Designing a nanobody against a Streptococcus canis protein

Our target is the DUF6287 domain-containing protein from Streptococcus canis.

Here is the target sequence: MDLESIKQGNFSSISGTWRRARDGSTLVFDNQGLTDQSLELSISIVDGNVIGSLKQNDSMTGGSIVVFLPAGVSHPYATNEAPDKSDQTKERIWSGNGIAYDDSDFYYKVGN

And here is the starting nanobody, numbered sequentially rather than by an antibody scheme: EVQLVESGGGLVQAGGSLRLSCVASGISIISSLMAWYRQPPGNERDWVATILDDSTFYADSVKGRFTVSRDNAKNTLYLQMNSLEPEDTATYYCWDFGRKIWGQGTLVTVSS

Structure prediction before any mutation:
Amino acid sequence: MDLESIKQGNFSSISGTWRRARDGSTLVFDNQGLTDQSLELSISIVDGNVIGSLKQNDSMTGGSIVVFLPAGVSHPYATNEAPDKSDQTKERIWSGNGIAYDDSDFYYKVGN
Amino acid sequence: EVQLVESGGGLVQAGGSLRLSCVASGISIISSLMAWYRQPPGNERDWVATILDDSTFYADSVKGRFTVSRDNAKNTLYLQMNSLEPEDTATYYCWDFGRKIWGQGTLVTVSS
Repeated sequence: MDLESIKQGNFSSISGTWRRARDGSTLVFDNQGLTDQSLELSISIVDGNVIGSLKQNDSMTGGSIVVFLPAGVSHPYATNEAPDKSDQTKERIWSGNGIAYDDSDFYYKVGN
Repeated sequence: EVQLVESGGGLVQAGGSLRLSCVASGISIISSLMAWYRQPPGNERDWVATILDDSTFYADSVKGRFTVSRDNAKNTLYLQMNSLEPEDTATYYCWDFGRKIWGQGTLVTVSS
């Protein structure tokens, strides 16, 4: 996972399918971003972190924050009260709006 | 010292409106990842709305009724609450994700 490339709009380092256990949903990336054209992903730099905004194009509300997490990097917004409970030995993508970071909320790469 | 101070709560009849303010001191909140949470009496703190740069996200229970915004000149986060319902009764808190700080809260009571 190459955060500098993602910041520049190049998603090649995360291309493929990512799945989360909570609902079985997937994110599929190619080198240009999400392949699902009903989704809009925008990248921002916040507090030195690469943070995404993910929304459905046809939604007046909803959407979520996206955080791209290299292996060995904890969720930057985790606290002592709400620790990062994911498998931090792996690359993960987190998406949500809450302040709880349970493993089932993280996307892990599955096959290419 | 870094502080977030909420204000604008009060007693309002159902169908009414309130605007909450969260004034930051000792920090700039321009482009910060921030959110509003609420704690109903006897319940846990629930997510309400998030602002990331120019993007906003809302809980399903408040979508279409609440609007989060930021005034850079006043270093202030706002929550405009319209069409208030008794279920919106709670103490409302602002949260700064990067600095991991809460405000003290402001009480909103919605009477039927």

Every structure and outcome here is computed, and nothing has been measured in the lab.

We begin with F57E+K100R, and the predicted outcome is a large loss of affinity. In the starting design, our parent until something improves on it, Phe57 of CDR2 lies against target Ser53, Lys55, Gly63, Ser64 and Ile65. In CDR3, Lys100 hydrogen-bonds to the target backbone at Pro76 and Ala78. The variant cannot be placed reliably on the target. Burying a charge where the ring was is a plausible cause, though the arginine may contribute.

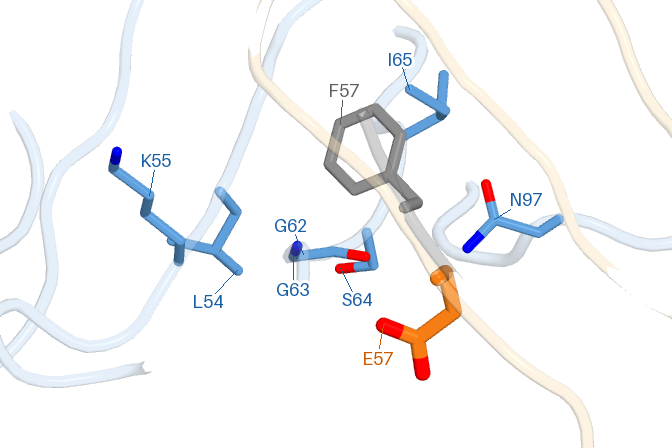
F57E, with the old side chain gray, the new one orange, and target residues including Lys55 and Ile65 blue. The close-ups each come from a single predicted structure, whose polar contacts are dashed; some don't hold up in repeat predictions, and the text doesn't count them.

As far as binding goes, L33W+S55N is predicted to be detrimental. In CDR1, Trp33 keeps leucine's contacts with target Ile65 and Tyr77 and also reaches Trp94, but binder Thr50 comes off Ile65. In CDR2, Asn55 only grazes the target, much as serine does. Perhaps the bulky indole gains its reach at a neighbor's expense.

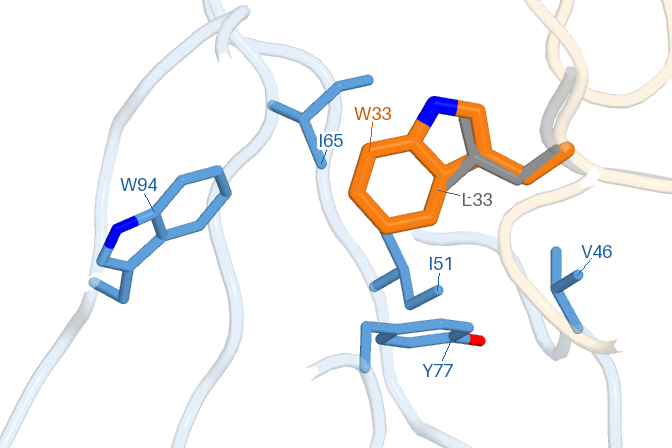
L33W beside target Ile65, Tyr77 and Trp94.

S55I+G98A, compared with the parent, is predicted to leave affinity about the same. Both positions start with only glancing contact. Binder Ile55 now rests on target Ser53, and Ala98 in CDR3 meets target Asp47. This extra packing seems to buy little, and the parent stays.

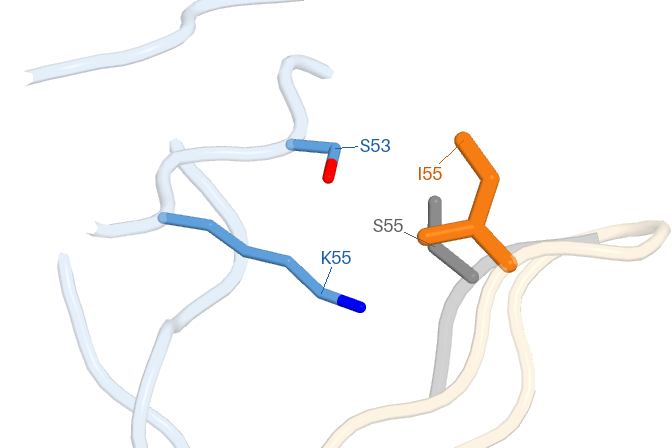
S55I with target Ser53 and Lys55.

The modeling suggests that L33E+D53Y greatly loosens binding. The parent's Leu33 sits against target Ile65 and Tyr77, while its Asp53, in CDR2, just brushes target Ser44. The variant has no dependable pose, so we can only infer that a carboxylate is costly on that nonpolar patch. The tyrosine's part is unknown.

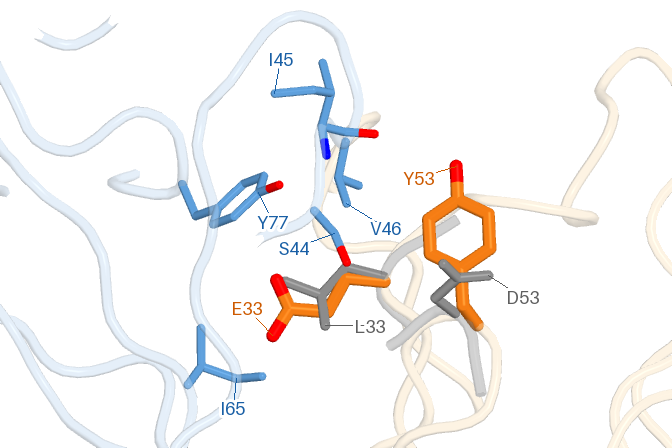
L33E+D53Y laid onto the parent's pose, with target Ser44, Val46, Ile65 and Tyr77.

For L33I+F57N, the prediction is a loss of affinity. Binder Ile33 holds on to target Ile65 and Tyr77 and adds Val46. Binder Asn57 hydrogen-bonds to the backbone of target Gly63 but gives up the rest of the phenylalanine's footprint. Nearby, binder Leu52 leaves target Ile65, and binder Thr56 loses its backbone hydrogen bond to target Lys55. A small polar group probably cannot stand in for a broad ring.

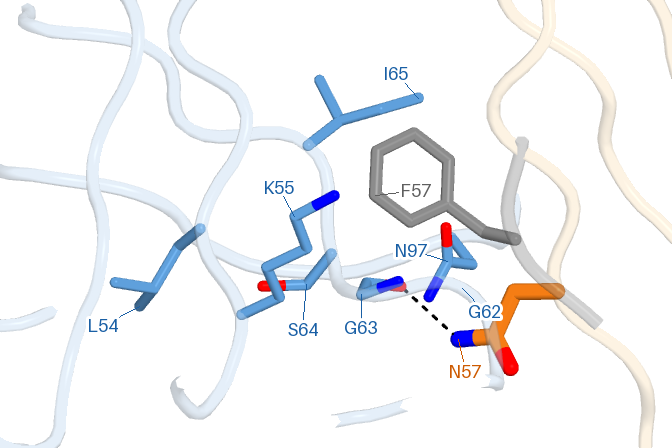
F57N among target Lys55, Gly63, Ser64 and Ile65.

For binding the target, L33I+S55Q is predicted to be beneficial. Binder Ile33 touches target Val46 and Tyr77, where leucine touches Ile65 and Tyr77. Binder Gln55, longer than serine, turns a faint contact into a hydrogen bond with target Ser53. Either change could outweigh binder Leu52 slipping off target Ile65. Both are carried forward in the new parent. Since the previous variant also has Ile33, its setback now points more toward Asn57.

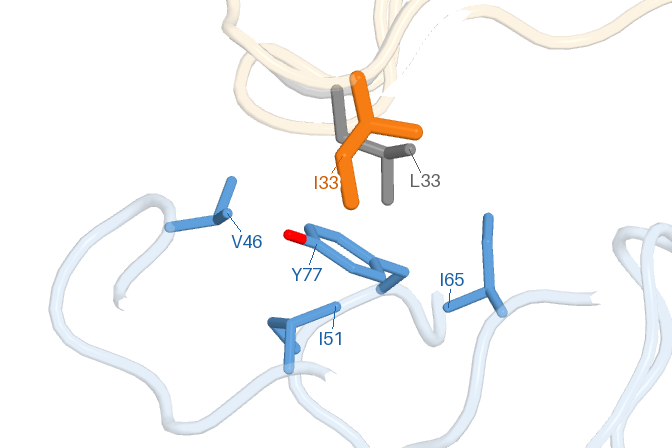
L33I with target Val46, Ile51, Ile65 and Tyr77.

Against this new parent, D53L+W95Y is predicted to enhance affinity. Binder Asp53 only skims target Ser44 and Val46, whereas Leu53 settles onto Val46, a natural partner for an aliphatic side chain. In CDR3, Tyr95 covers target Ile99 as tryptophan does. Binder Leu52 regains target Ile65, although Gln55 on the same loop loses its hydrogen bond. A better hydrophobic match is a reasonable explanation, but we cannot divide the credit. This variant becomes the parent.

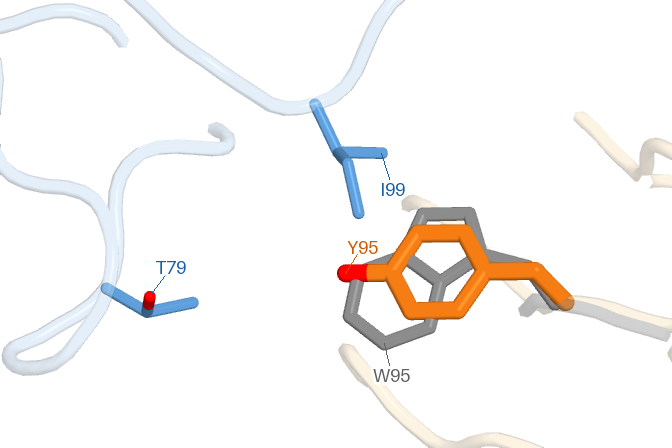
W95Y next to target Thr79 and Ile99.

The modeled complex suggests that S32K+F97Q loosens binding. In CDR1, Lys32 forms a salt bridge with target Asp47, where serine has no lasting contact. In CDR3, Phe97 spans target Ile65, Tyr77 and Ile99; glutamine keeps Tyr77 and hydrogen-bonds to target Tyr101, but abandons the isoleucines. Binder Tyr37 and Thr50 also lose their hydrogen bonds to target Asn97. Apparently the new polar contacts do not repay these losses.

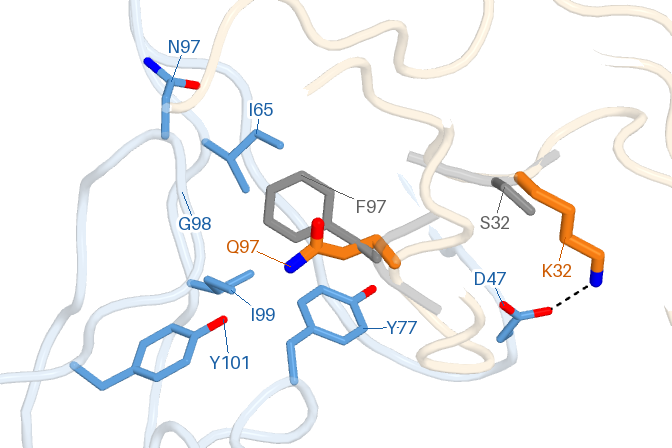
S32K+F97Q with target Asp47, Ile65, Tyr77, Ile99 and Tyr101.

Next is S31F+F57I, and the predicted outcome is a steep drop in affinity. Position 31 in CDR1 hardly reaches target Val46 and Asp47 with either side chain. Binder Ile57 retains target Lys55, Gly63 and Ser64 but loses Ser53 and Ile65, and binder Ile33 and Leu52 lose Ile65 too. This suggests that being hydrophobic is not enough at position 57, and that the ring's flat shape matters.

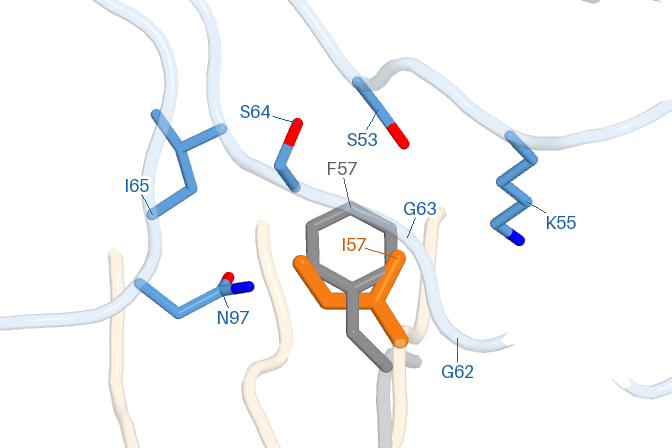
F57I among target Ser53, Lys55, Gly63, Ser64 and Ile65.

Where binding is concerned, L52T+F97L is computed to be strongly detrimental. Binder Leu52 leans on target Ile65, which the shorter threonine scarcely reaches. Binder Leu97 keeps target Tyr77 but lacks phenylalanine's hold on Ile65 and Ile99. The binder's Thr50 and Leu53 lose their contacts as well. Shrinking both side chains probably leaves the hydrophobic center underfilled.

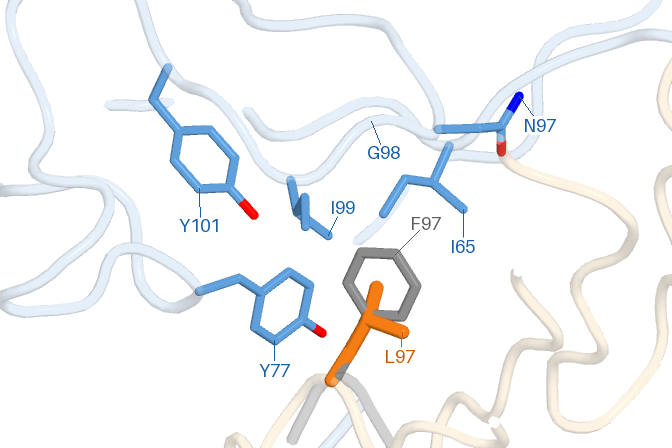
F97L with target Ile65, Tyr77 and Ile99.

I33R+L53G, compared with the parent, is predicted to reduce affinity sharply. Binder Arg33 still lies along target Ile65 and Tyr77, and its backbone hydrogen-bonds to target Asp47. But both mutated positions let go of target Val46, with Gly53 making no stable contact at all. Binder Leu52 picks up Val46, yet binder Thr50 and Phe57 come off Ile65. A charge in a greasy patch and a missing side chain could each be costly.

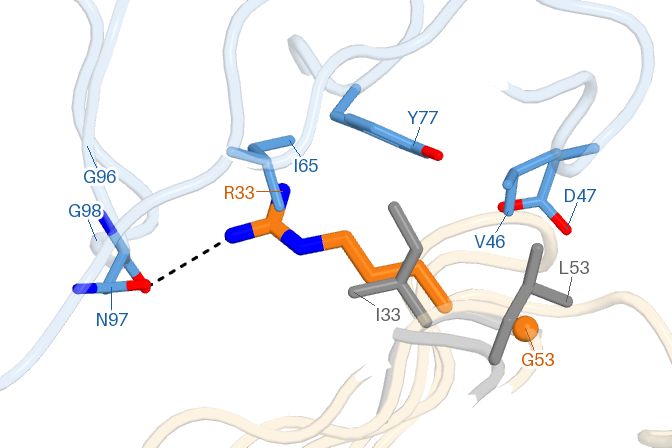
I33R+L53G near target Val46, Asp47, Ile65 and Tyr77.

The modeling indicates that S31A+L52D makes binding much looser. In the parent, Ser31 is on the fringe of target Val46 and Asp47, and Leu52 presses on target Ile65. No trustworthy pose emerges for the variant. The likelier culprit is the aspartate, which would have to shed water to sit against a hydrocarbon.

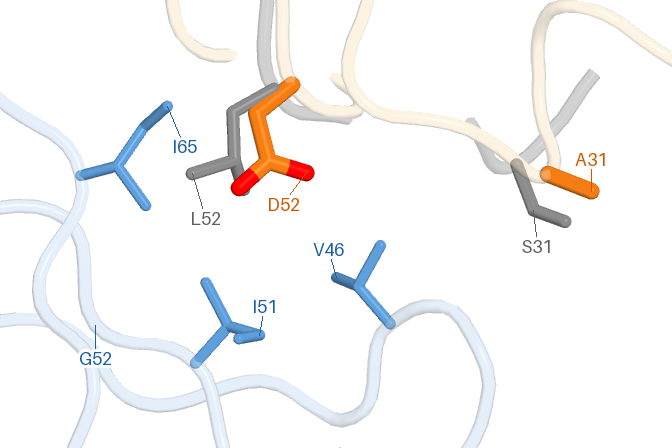
S31A+L52D laid onto the parent's pose, with target Val46, Ile51 and Ile65.

With I33V+Q55T, the predicted outcome is a loss of affinity. Binder Val33 touches the same target residues as isoleucine, namely Val46, Ile65 and Tyr77. Binder Thr55 keeps target Ser53 and adds Lys55. Elsewhere, binder Leu52 gains target Val46 while binder Phe97 loses target Ile65. The contacts do not clearly explain this result, though valine may fill the space less snugly.

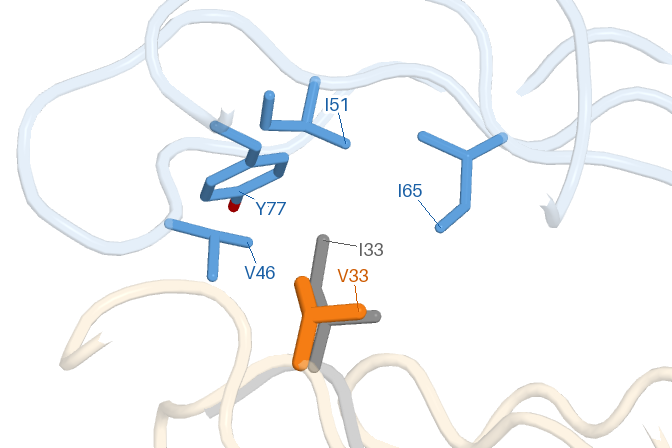
I33V with target Val46, Ile65 and Tyr77.

As for T50Q+G98Y, its expected effect on binding is detrimental. In CDR2, Gln50 preserves threonine's contacts with target Ile65 and Asn97 and adds a hydrogen bond to the backbone of target Gly98. The binder's own Tyr98 rests on target Asp47, which glycine only brushes. Meanwhile, binder Tyr37 switches its hydrogen bond from the backbone of target Asn97 to that of Ile99, and binder Gln55 and Phe57 leave target Ser53. The larger side chains may be nudging the interface out of register.

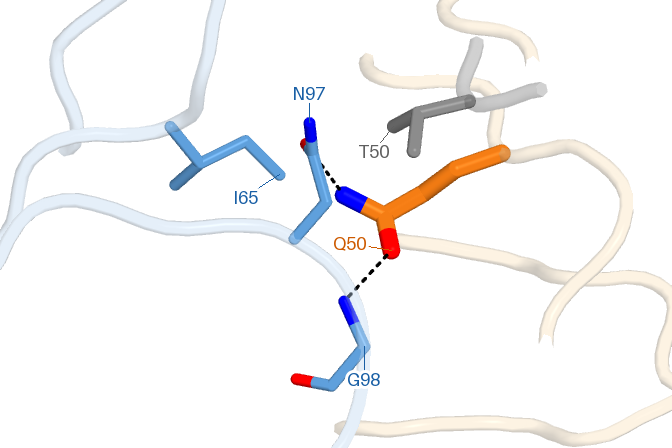
T50Q beside target Ile65, Asn97 and Gly98.

Relative to the parent, S32A+R99K is predicted to enhance affinity. Binder Ala32 lightly touches target Val46, where serine has no consistent contact. In CDR3, Arg99 forms a salt bridge with target Asp47 in the starting design, but in the present parent it has no steady partner, and neither does lysine. So the contacts leave this gain largely unexplained. Both mutations pass into the new parent.

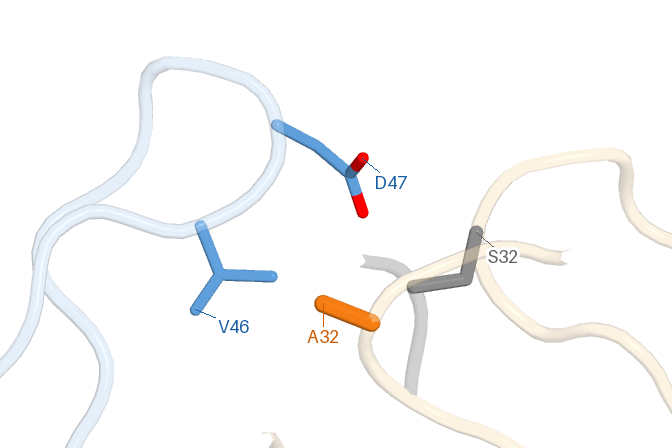
S32A near target Val46 and Asp47.

The modeled complex suggests that Y95S+G98N loosens binding a great deal. Binder Ser95 cannot reach target Ile99 as tyrosine does. Binder Asn98 goes beyond glycine's light touch, hydrogen-bonding to target Asp47 and lying against Tyr77. Although binder Tyr37 and Phe97 gain contacts, binder Thr50 loses target Ile65 and Asn97, and binder Leu52 loses target Ile51. The missing ring may be responsible, or the asparagine may reshape the loop.

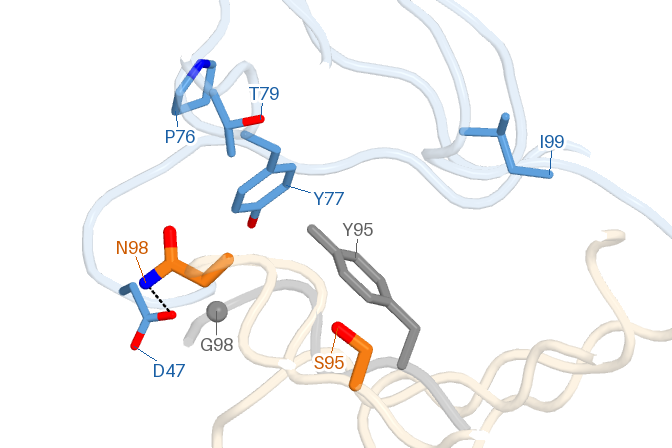
Y95S+G98N with target Asp47, Tyr77 and Ile99.

For Q55L+F97Q, the prediction is a large loss of affinity. In this parent, Gln55 hydrogen-bonds to target Lys55, which a leucine side chain cannot do, and Phe97 bridges target Ile65, Tyr77 and Ile99. The variant finds no convincing pose. Its result echoes the other replacements of Phe97, although none of them tests that position alone.

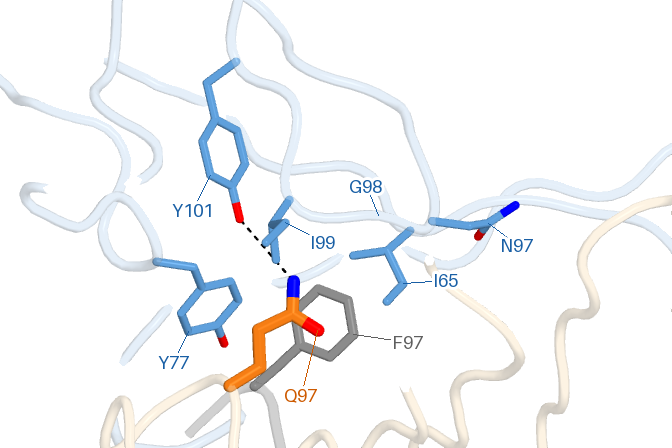
F97Q among target Ile65, Tyr77, Ile99 and Tyr101.

The best design overall therefore carries S32A+L33I+D53L+S55Q+W95Y+R99K. It is predicted to bind far better than the starting nanobody, and its interface is modeled with confidence.

Here is its sequence: EVQLVESGGGLVQAGGSLRLSCVASGISIISAIMAWYRQPPGNERDWVATILLDQTFYADSVKGRFTVSRDNAKNTLYLQMNSLEPEDTATYYCYDFGKKIWGQGTLVTVSS

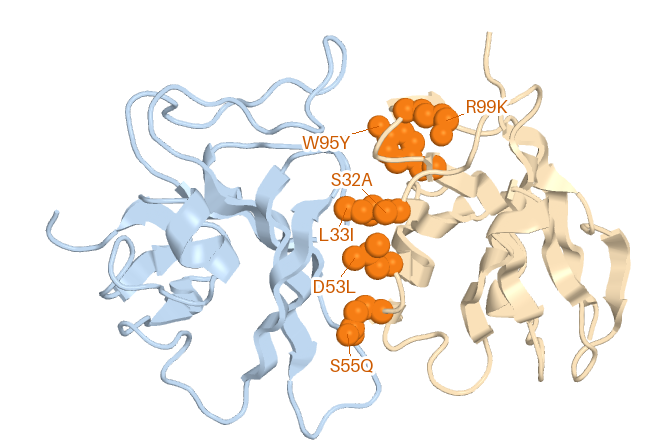
The whole final complex, with the target pale blue, the binder pale orange, and side chains that differ from the start as orange spheres.

So what does this target want from a binder? The predictions favor close hydrophobic cover over target Val46, Ile51, Ile65, Tyr77 and Ile99. On the binder, that means medium-sized aliphatic side chains, Ile33, Leu52 and Leu53, together with the aromatic rings of Phe57, Tyr95 and Phe97. Target Ile65 looks like the hub, since binder Ile33, Thr50, Leu52, Phe57 and Phe97 all converge on it.

Around that center, the favored design makes hydrogen bonds from binder Tyr37 and Thr50 to target Asn97, from binder Gln55 and the Thr56 backbone to target Lys55, and from binder Lys100 to the target backbone at Pro76 and Ala78. Framework Trp47 and Trp102 add packing on target Asn97 and Ile99, though neither is varied here. Binder positions 32 and 98 stay small.

Because the mutations come in pairs, lessons about single positions remain inferences. With that caution, the predictions argue against charges at binder positions 33, 52 and 57, against giving up the rings at 57, 95 and 97, against shrinking 33, 52 or 53, and against extra bulk at 33 or 50. They favor keeping the nonpolar center intact over trading any of it for a new hydrogen bond or salt bridge.